# Shaping a Nanobody Interface with a DUF2147 Protein

The target is a DUF2147 domain-containing protein from Alphaproteobacteria: MKPCSLPIAAASLLALCWPAAASAEPYYGLWRNPKDSVRVRTHPCGARLCGTVEWANDKAKADAREGGTENLVGTELFRDFRPGKNDIWRGKVFVPDMNKTFSGTLTVTDGGGTLRARGCLFAGVGCKSQYWTRIDEAAPR

The starting binder is a nanobody (VHH): QLQLVESGGGLVQAGGSMRLSCAASRNIDVDSVGWHRQAPGKQRELVAKILFVVTKYADSVKGRFTISRDNTKNTVYLQMNSLKVEDTAVYYCAAKLGSFSDTYWGQGTQVTVSS

Predicted complex (target, then binder):
Amino acid sequence: MKPCSLPIAAASLLALCWPAAASAEPYYGLWRNPKDSVRVRTHPCGARLCGTVEWANDKAKADAREGGTENLVGTELFRDFRPGKNDIWRGKVFVPDMNKTFSGTLTVTDGGGTLRARGCLFAGVGCKSQYWTRIDEAAPR
Amino acid sequence: QLQLVESGGGLVQAGGSMRLSCAASRNIDVDSVGWHRQAPGKQRELVAKILFVVTKYADSVKGRFTISRDNTKNTVYLQMNSLKVEDTAVYYCAAKLGSFSDTYWGQGTQVTVSS
């Protein structure tokens, strides 16, 4: 077990360490959907993985409003994902234009460049995948 | 690459019923498919849509219209009951091949409700 750095408070508290069995690091980042109409930031949410809309074009915002989501930017699309078997993350996917949440999976492929989001009706039946592309983020200057 | 063909429109008396059909050129079982309408001088509006078994309706048609699908025929239906003159419009079938993807539209079918 590697030693961990203390949190910002630094005093007598032990730093939290991630379990060595699975890493969420490849799952963090900014991702665009195939049409680059929505960009989602994947981030930690407790011990889980979540994804929040950081940017969307006007058409995507209008589609979301039609479905009942007034403010698409700031909405969590990927909710409470946890690691499962074979490094497949499982959680819920919110679909704003239907105002409905489905069970889903996330998988990172192509050396970290692609995030596959898969939503299913139930038990692996009626599944659809969408392939999100990582956006390379330049360091601030 | 997806073609949508509407059928079933025409003239109907107020209080009557009509069923619209939308045939897709390929499997749409996991896609969002629905109906929009455009009355003269008005913007196109959502009427109903279906994704898997989840349905959504405009408030103006709830309780009167029913969307359904037959996956063996790649077809989505709109059953319209208790029709009103205000339901007169061109009805368009629409499909999306993923959340926030482009919308594919049919050519539309005229529905005219006479008093």
């Amino acid at each position: 077990m590697k030693p961990c750095s203390l949190p910002i408070a630094a005093a007598s508290l032990l730093a939290l360490c991630w379990p060595a069995a699975a890493s969420a690091e490849p799952y963090y980042g900014l991702w665009r959907n195939p049409k680059d109409s929505v960009r989602v930031r994947t981030h930690p949410c407790g011990a889980r993985l979540c994804g929040t809309v950081e940017w969307a074009n006007d058409k995507a915002k209008a589609d979301a409003r039609e479905g009942g989501t007034e403010n698409l930017v700031g909405t969590e699309l990927f909710r409470d994902f946890r690691p499962g078997k074979n490094d497949i993350w499982r959680g819920k996917v919110f679909v704003p234009d239907m105002n409905k949440t489905f069970s889903g999976t996330l998988t990172v492929t192509d050396g970290g460049g692609t995030l596959r989001a898969r939503g299913c009706l139930f038990a692996g039946v009626g599944c659809k995948s969408q392939y999100w592309t990582r956006i390379d983020e330049a360091a601030p200057r | 690459q997806l073609q949508l063909v509407e059928s079933g429109g025409g003239l109907v008396q107020a209080g009557g019923s009509m069923r619209l059909s939308c045939a897709a050129s390929r499997n749409i079982d996991v896609d969002s498919v629905g109906w929009h309408r455009q009355a003269p001088g008005k913007q196109r509006e959502l009427v109903a849509k279906i994704l898997f078994v989840v349905t959504k309706y405009a408030d103006s048609v709830k309780g009167r219209f029913t969307i359904s699908r037959d996956n063996t025929k790649n077809t989505v239906y709109l059953q319209m009951n208790s029709l009103k003159v205000e339901d007169t419009a061109v009805y368009y079938c629409a499909a999306k091949l993923g959340s926030f993807s482009d919308t594919y539209w049919g050519q539309g079918t005229q529905v005219t409700v006479s008093s």

The site mixes nonpolar and charged surfaces. In the binder's CDR3 loop, Phe100 sits among target Val38, Ala60, Asp63, Leu72 and Pro96, while CDR2 covers target Met98 and Phe102. Target Asp63, Glu66 and Asp97 pair with binder lysines, and target Lys35 and Lys128 with binder aspartates. Numbering is sequential along each chain and follows no antibody scheme.

All structures and binding effects described here are computed rather than measured. Each trial modifies the template, the best design so far, and is compared with it.

## 1. V30T

V30T, in CDR1, is superior by the score. Valine rests against target Gly126 and Lys128. Threonine, similar in shape but carrying a hydroxyl, still touches Lys128 and hydrogen-bonds to it through both side chain and backbone. These bonds plausibly outweigh the packing that binder Phe52 loses with target Phe102 and Leu121. Thr30 enters the template.

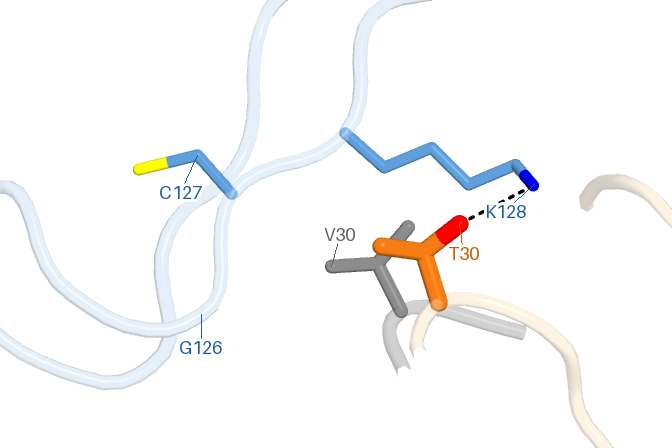
V30T beside target Gly126 and Lys128, with the old side chain in gray, the new one in orange and target residues in blue. The close-ups each come from a single predicted structure, whose polar contacts are dashed; the text goes by what most predictions agree on, which may be fewer bonds.

## 2. L51Y and S99T

Together, L51Y in CDR2 and S99T in CDR3 are expected to reduce affinity. Tyrosine keeps leucine's contact with target Met98 and also reaches Phe102, while threonine preserves serine's backbone hydrogen bond to target Gln130. The contacts do not explain the decline, and neither mutation is kept.

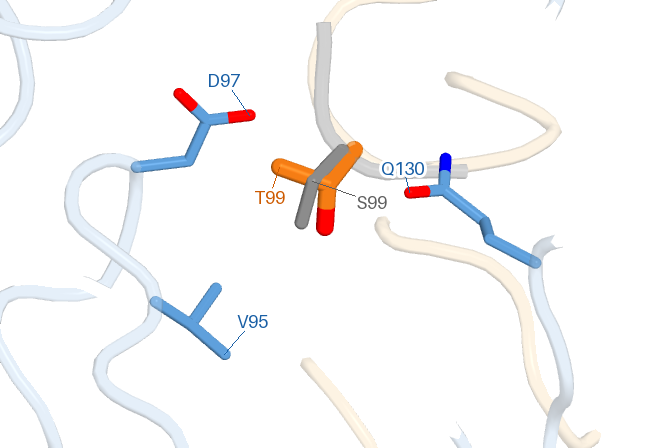
S99T with target Val95, Asp97 and Gln130.

## 3. S32M and S99K

Combining S32M in CDR1 with S99K gives a design far inferior by the score. Ser32 only grazes target Met98, whereas methionine lies against both it and Asp97. Binder Lys99 retains the backbone bond to target Gln130 and adds hydrogen bonds with Asn33 and Phe94. Accommodating a long, charged side chain may cost more than these contacts return, but the two effects cannot be separated. The template stands.

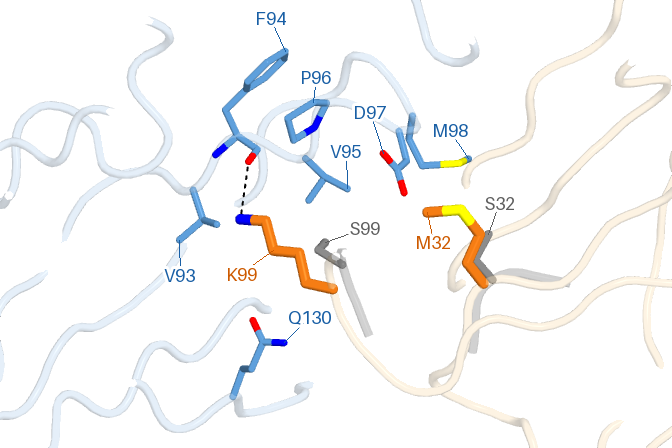
S32M and S99K near target Phe94, Asp97, Met98 and Gln130.

## 4. G98D

The CDR3 mutation G98D is expected to enhance affinity. Glycine offers little to target Lys128 and Gln130; aspartate forms a salt bridge with the first and packs against the second. Binder Asp31 loses its own bridge to that lysine, suggesting that position 98 is the better place for the acidic partner. Asp98 is carried forward.

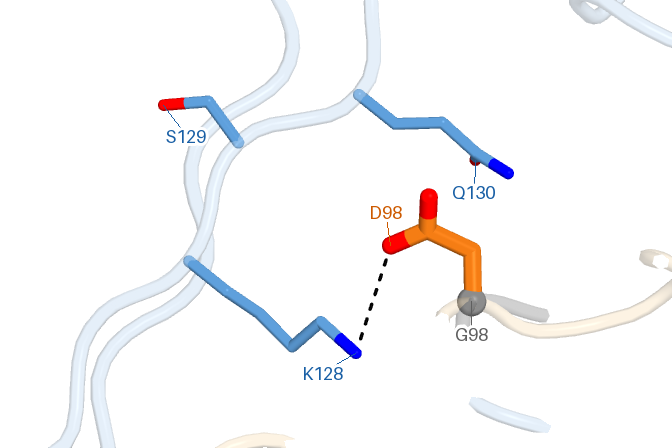
G98D alongside target Lys128, Ser129 and Gln130.

## 5. S101H

With S101H in CDR3, predicted affinity falls sharply. Serine's backbone hydrogen bond to target Lys59 gives way to histidine packing against Pro34 and Lys35. Salt bridges also disappear between binder Lys49 and target Glu66, and between binder Asp98 and target Lys128. The larger ring may shift the binder's seating. Ser101 stays.

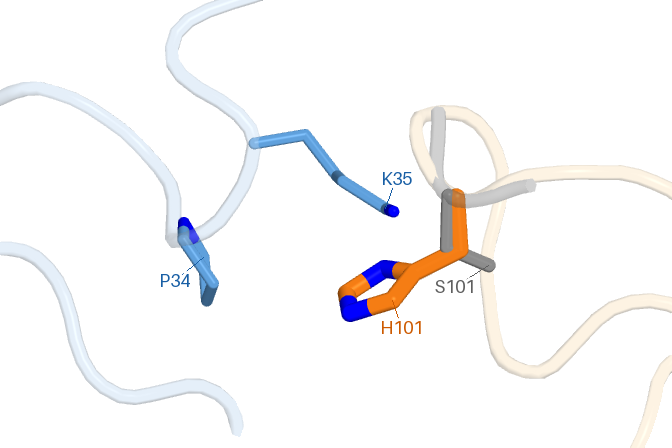
S101H next to target Pro34 and Lys35.

## 6. K56R and D98T

The pairing of K56R in CDR2 with D98T is inferior by the score. Arginine keeps lysine's contacts with target Gly67 and Met98 and adds a hydrogen bond to the Gly67 backbone. Threonine touches target Lys128 and hydrogen-bonds to Gln130, but cannot reproduce aspartate's salt bridge. Binder Ser101 and Thr103 also lose their bonds to target Lys59. The missing charge is a plausible cause, though not an isolated one, and both mutations are dropped.

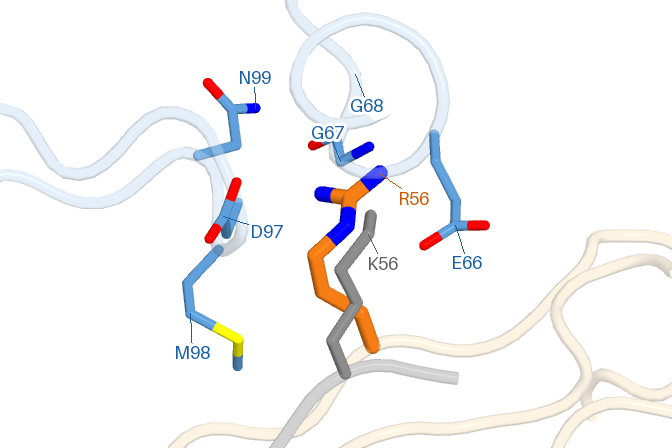
K56R near target Glu66, Gly67 and Met98.

## 7. K49R and L97D

Introducing K49R in CDR2 and L97D in CDR3 yields a design superior by the score. Like lysine, arginine bridges to target Glu66, hydrogen-bonds to the backbone of target Asp97 and touches Met98. Binder residue 97 keeps its backbone bond to target Lys128.

Elsewhere, binder Lys96 no longer lies close to the like-charged target Lys59. Better electrostatics, including a new acid near target Lys128, may explain the gain, but neither mutation can take sole credit. Both join the template.

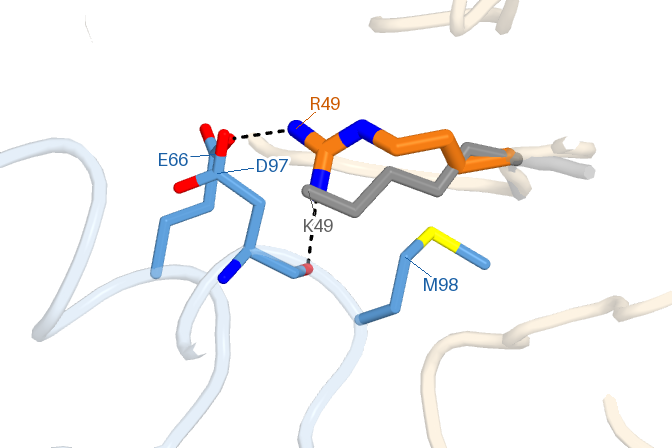
K49R with target Glu66, Asp97 and Met98.

## 8. D102M

D102M, in CDR3, is expected to reduce affinity greatly. Aspartate forms a salt bridge with target Lys35, while neutral methionine merely brushes Lys59. The interface also rearranges: binder Arg49 loses its bonds to target Glu66 and Asp97, and binder Arg44 pairs with Glu66 instead. Asp102 appears to help orient the binder, and it is retained.

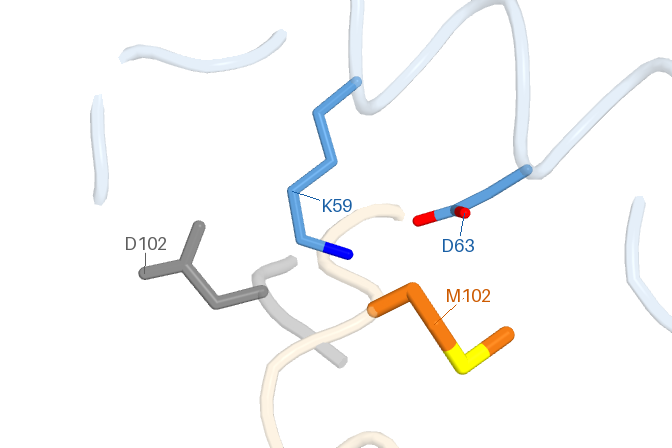
D102M near target Lys59 and Asp63, with the old binder laid onto the new pose.

## 9. D97E and F100W

The CDR3 double mutant carrying D97E and F100W is inferior by the score. Glutamate maintains the backbone bond to target Lys128. Compared with phenylalanine, tryptophan leaves target Ala60 and Asp63 and reaches Asn33, Leu77 and Trp132. Binder Asp98 and Asp102 both lose their salt bridges. Extra bulk at either position could have displaced the loop, and the template is unchanged.

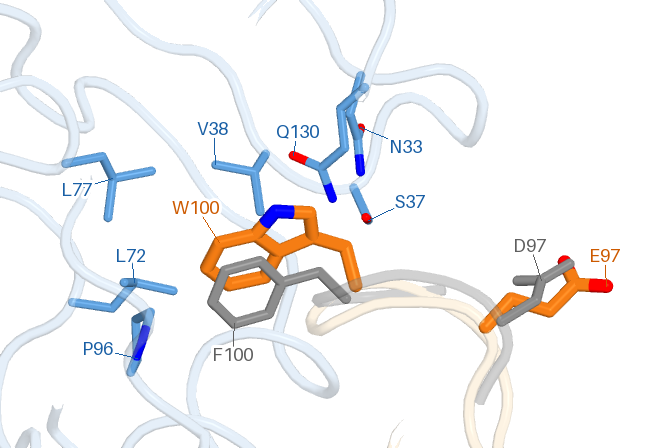
D97E and F100W with target residues including Asn33, Val38, Leu77 and Pro96.

## 10. T55W

A large reduction in affinity is expected from T55W in CDR2. Threonine has only glancing contact with target Met98, yet with tryptophan the binder can no longer be placed reliably on the target. The bulky ring might disturb CDR2, but there are no dependable contacts to support an explanation. Thr55 remains.

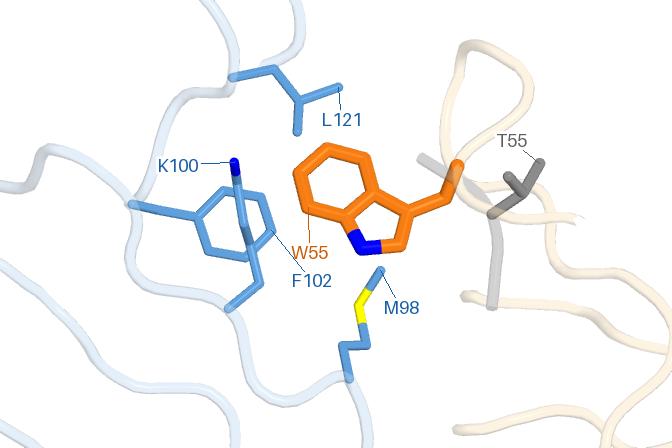
T55W with target Met98, Lys100, Phe102 and Leu121.

## 11. T30W and F100I

T30W combined with F100I is far inferior by the score. In the template, Thr30 hydrogen-bonds to target Lys128 and binder Phe100 occupies a largely nonpolar pocket. The mutant has no trustworthy bound arrangement. Added bulk in CDR1, loss of the aromatic ring in CDR3, or both could be responsible. Neither is adopted.

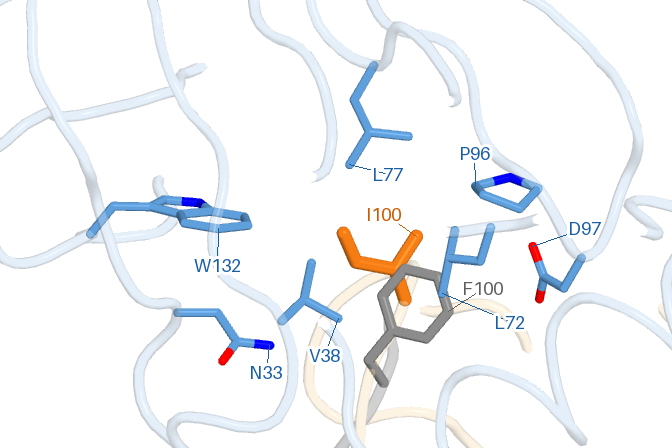
F100I with target residues including Val38, Leu72, Leu77 and Pro96.

## 12. F100Y

F100Y is expected to reduce affinity markedly. Tyrosine keeps the backbone bond to target Ser37 and the packing with Val38, Ala60 and Pro96, but loses Asp63 and Leu72. The bridge from binder Asp98 to target Lys128 also goes. Since only a hydroxyl is added, the pocket probably accommodates that polar tip poorly. The template keeps Phe100.

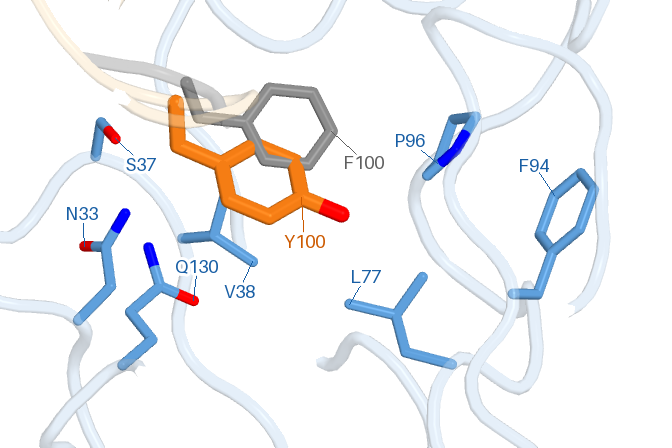
F100Y among target residues including Ser37, Val38 and Pro96.

## 13. D102E

By the score, D102E is far inferior. Glutamate preserves the charge, yet it loses the bridge to target Lys35 and finds no stable partner. Binder His36 also parts from target Glu66, and binder Thr103 from target Lys59. Taken with D102M, this suggests that the position needs a short reach as well as a negative charge. Asp102 stays.

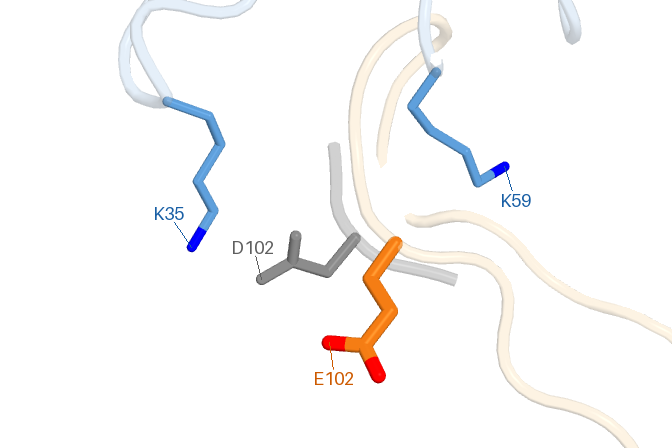
D102E with target Lys35 and Lys59.

## 14. V54Y

Lower affinity is expected for V54Y in CDR2. Valine lies against target Met98, Lys100 and Phe102; tyrosine exchanges Met98 for Leu121, and binder His36 loses contact with target Glu66. The compact valine may fit this surface more closely, and it remains in the template.

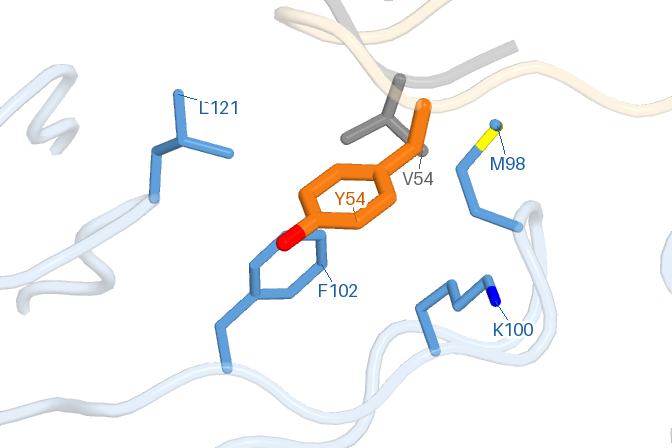
V54Y beside target Met98, Lys100, Phe102 and Leu121.

## 15. S32I

S32I is expected to enhance affinity. Where serine scarcely reaches target Met98, isoleucine packs against target Asp97. Binder Arg49 gains a salt bridge to that same aspartate, and binder Leu51 and Val53 pick up target Phe102 and Leu121, respectively, although binder Phe100 loses target Asp63. The branched side chain may fill a gap and steady CDR2. Methionine also reaches this spot in trial 3, but S99K obscures its effect. Ile32 is kept.

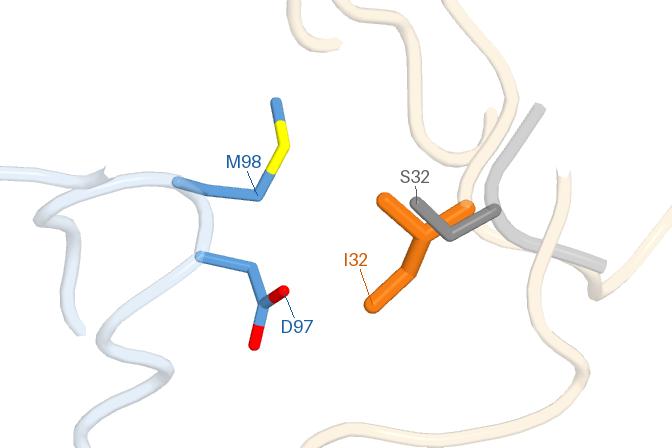
S32I next to target Asp97 and Met98.

## The resulting design and what the target favors

The best design of the series carries V30T, S32I, K49R, L97D and G98D. It is far superior to the start by the score, and its interface is predicted with confidence.

Its sequence is: QLQLVESGGGLVQAGGSMRLSCAASRNIDTDIVGWHRQAPGKQRELVARILFVVTKYADSVKGRFTISRDNTKNTVYLQMNSLKVEDTAVYYCAAKDDSFSDTYWGQGTQVTVSS

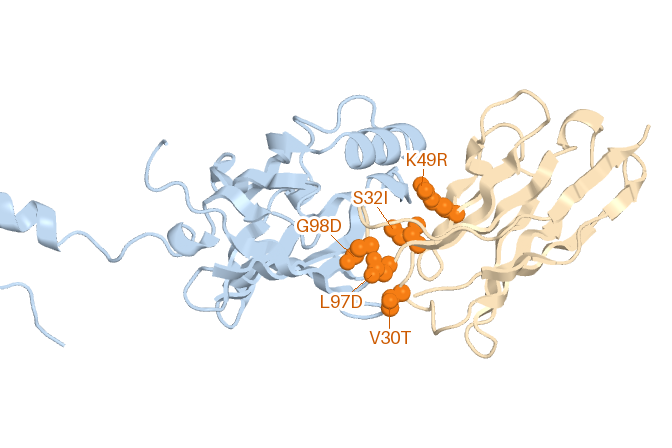
The final complex, with the target in pale blue, the binder in pale orange and side chains that differ from the start as orange spheres.

The predictions favor a CDR3 with phenylalanine at position 100, in the pocket formed by target Val38, Ala60, Leu72 and Pro96. Complementary charges surround it: binder Asp102 meets target Lys35, binder Asp98 meets target Lys128, and binder Lys96 meets target Asp63 and Asp97. Serine is preferred to histidine at binder position 101.

In CDR1, they favor a small hydrogen-bonding threonine at 30 and a nonpolar isoleucine at 32. In CDR2, aliphatic Leu51 and Val54 cover target Met98 and Phe102, while binder Arg49 pairs with target Glu66 and Asp97. The support for Arg49 comes only in combination with L97D.

The predictions disfavor large aromatics at binder positions 54 and 55, tyrosine at 100, and a longer or uncharged residue at 102. Other replacements at 99 and 100 also fare poorly, though only tested in pairs. Extra contacts alone are an unreliable guide: the favored designs add packing or hydrogen bonds while keeping target Lys35, Glu66 and Lys128 paired with opposite charges.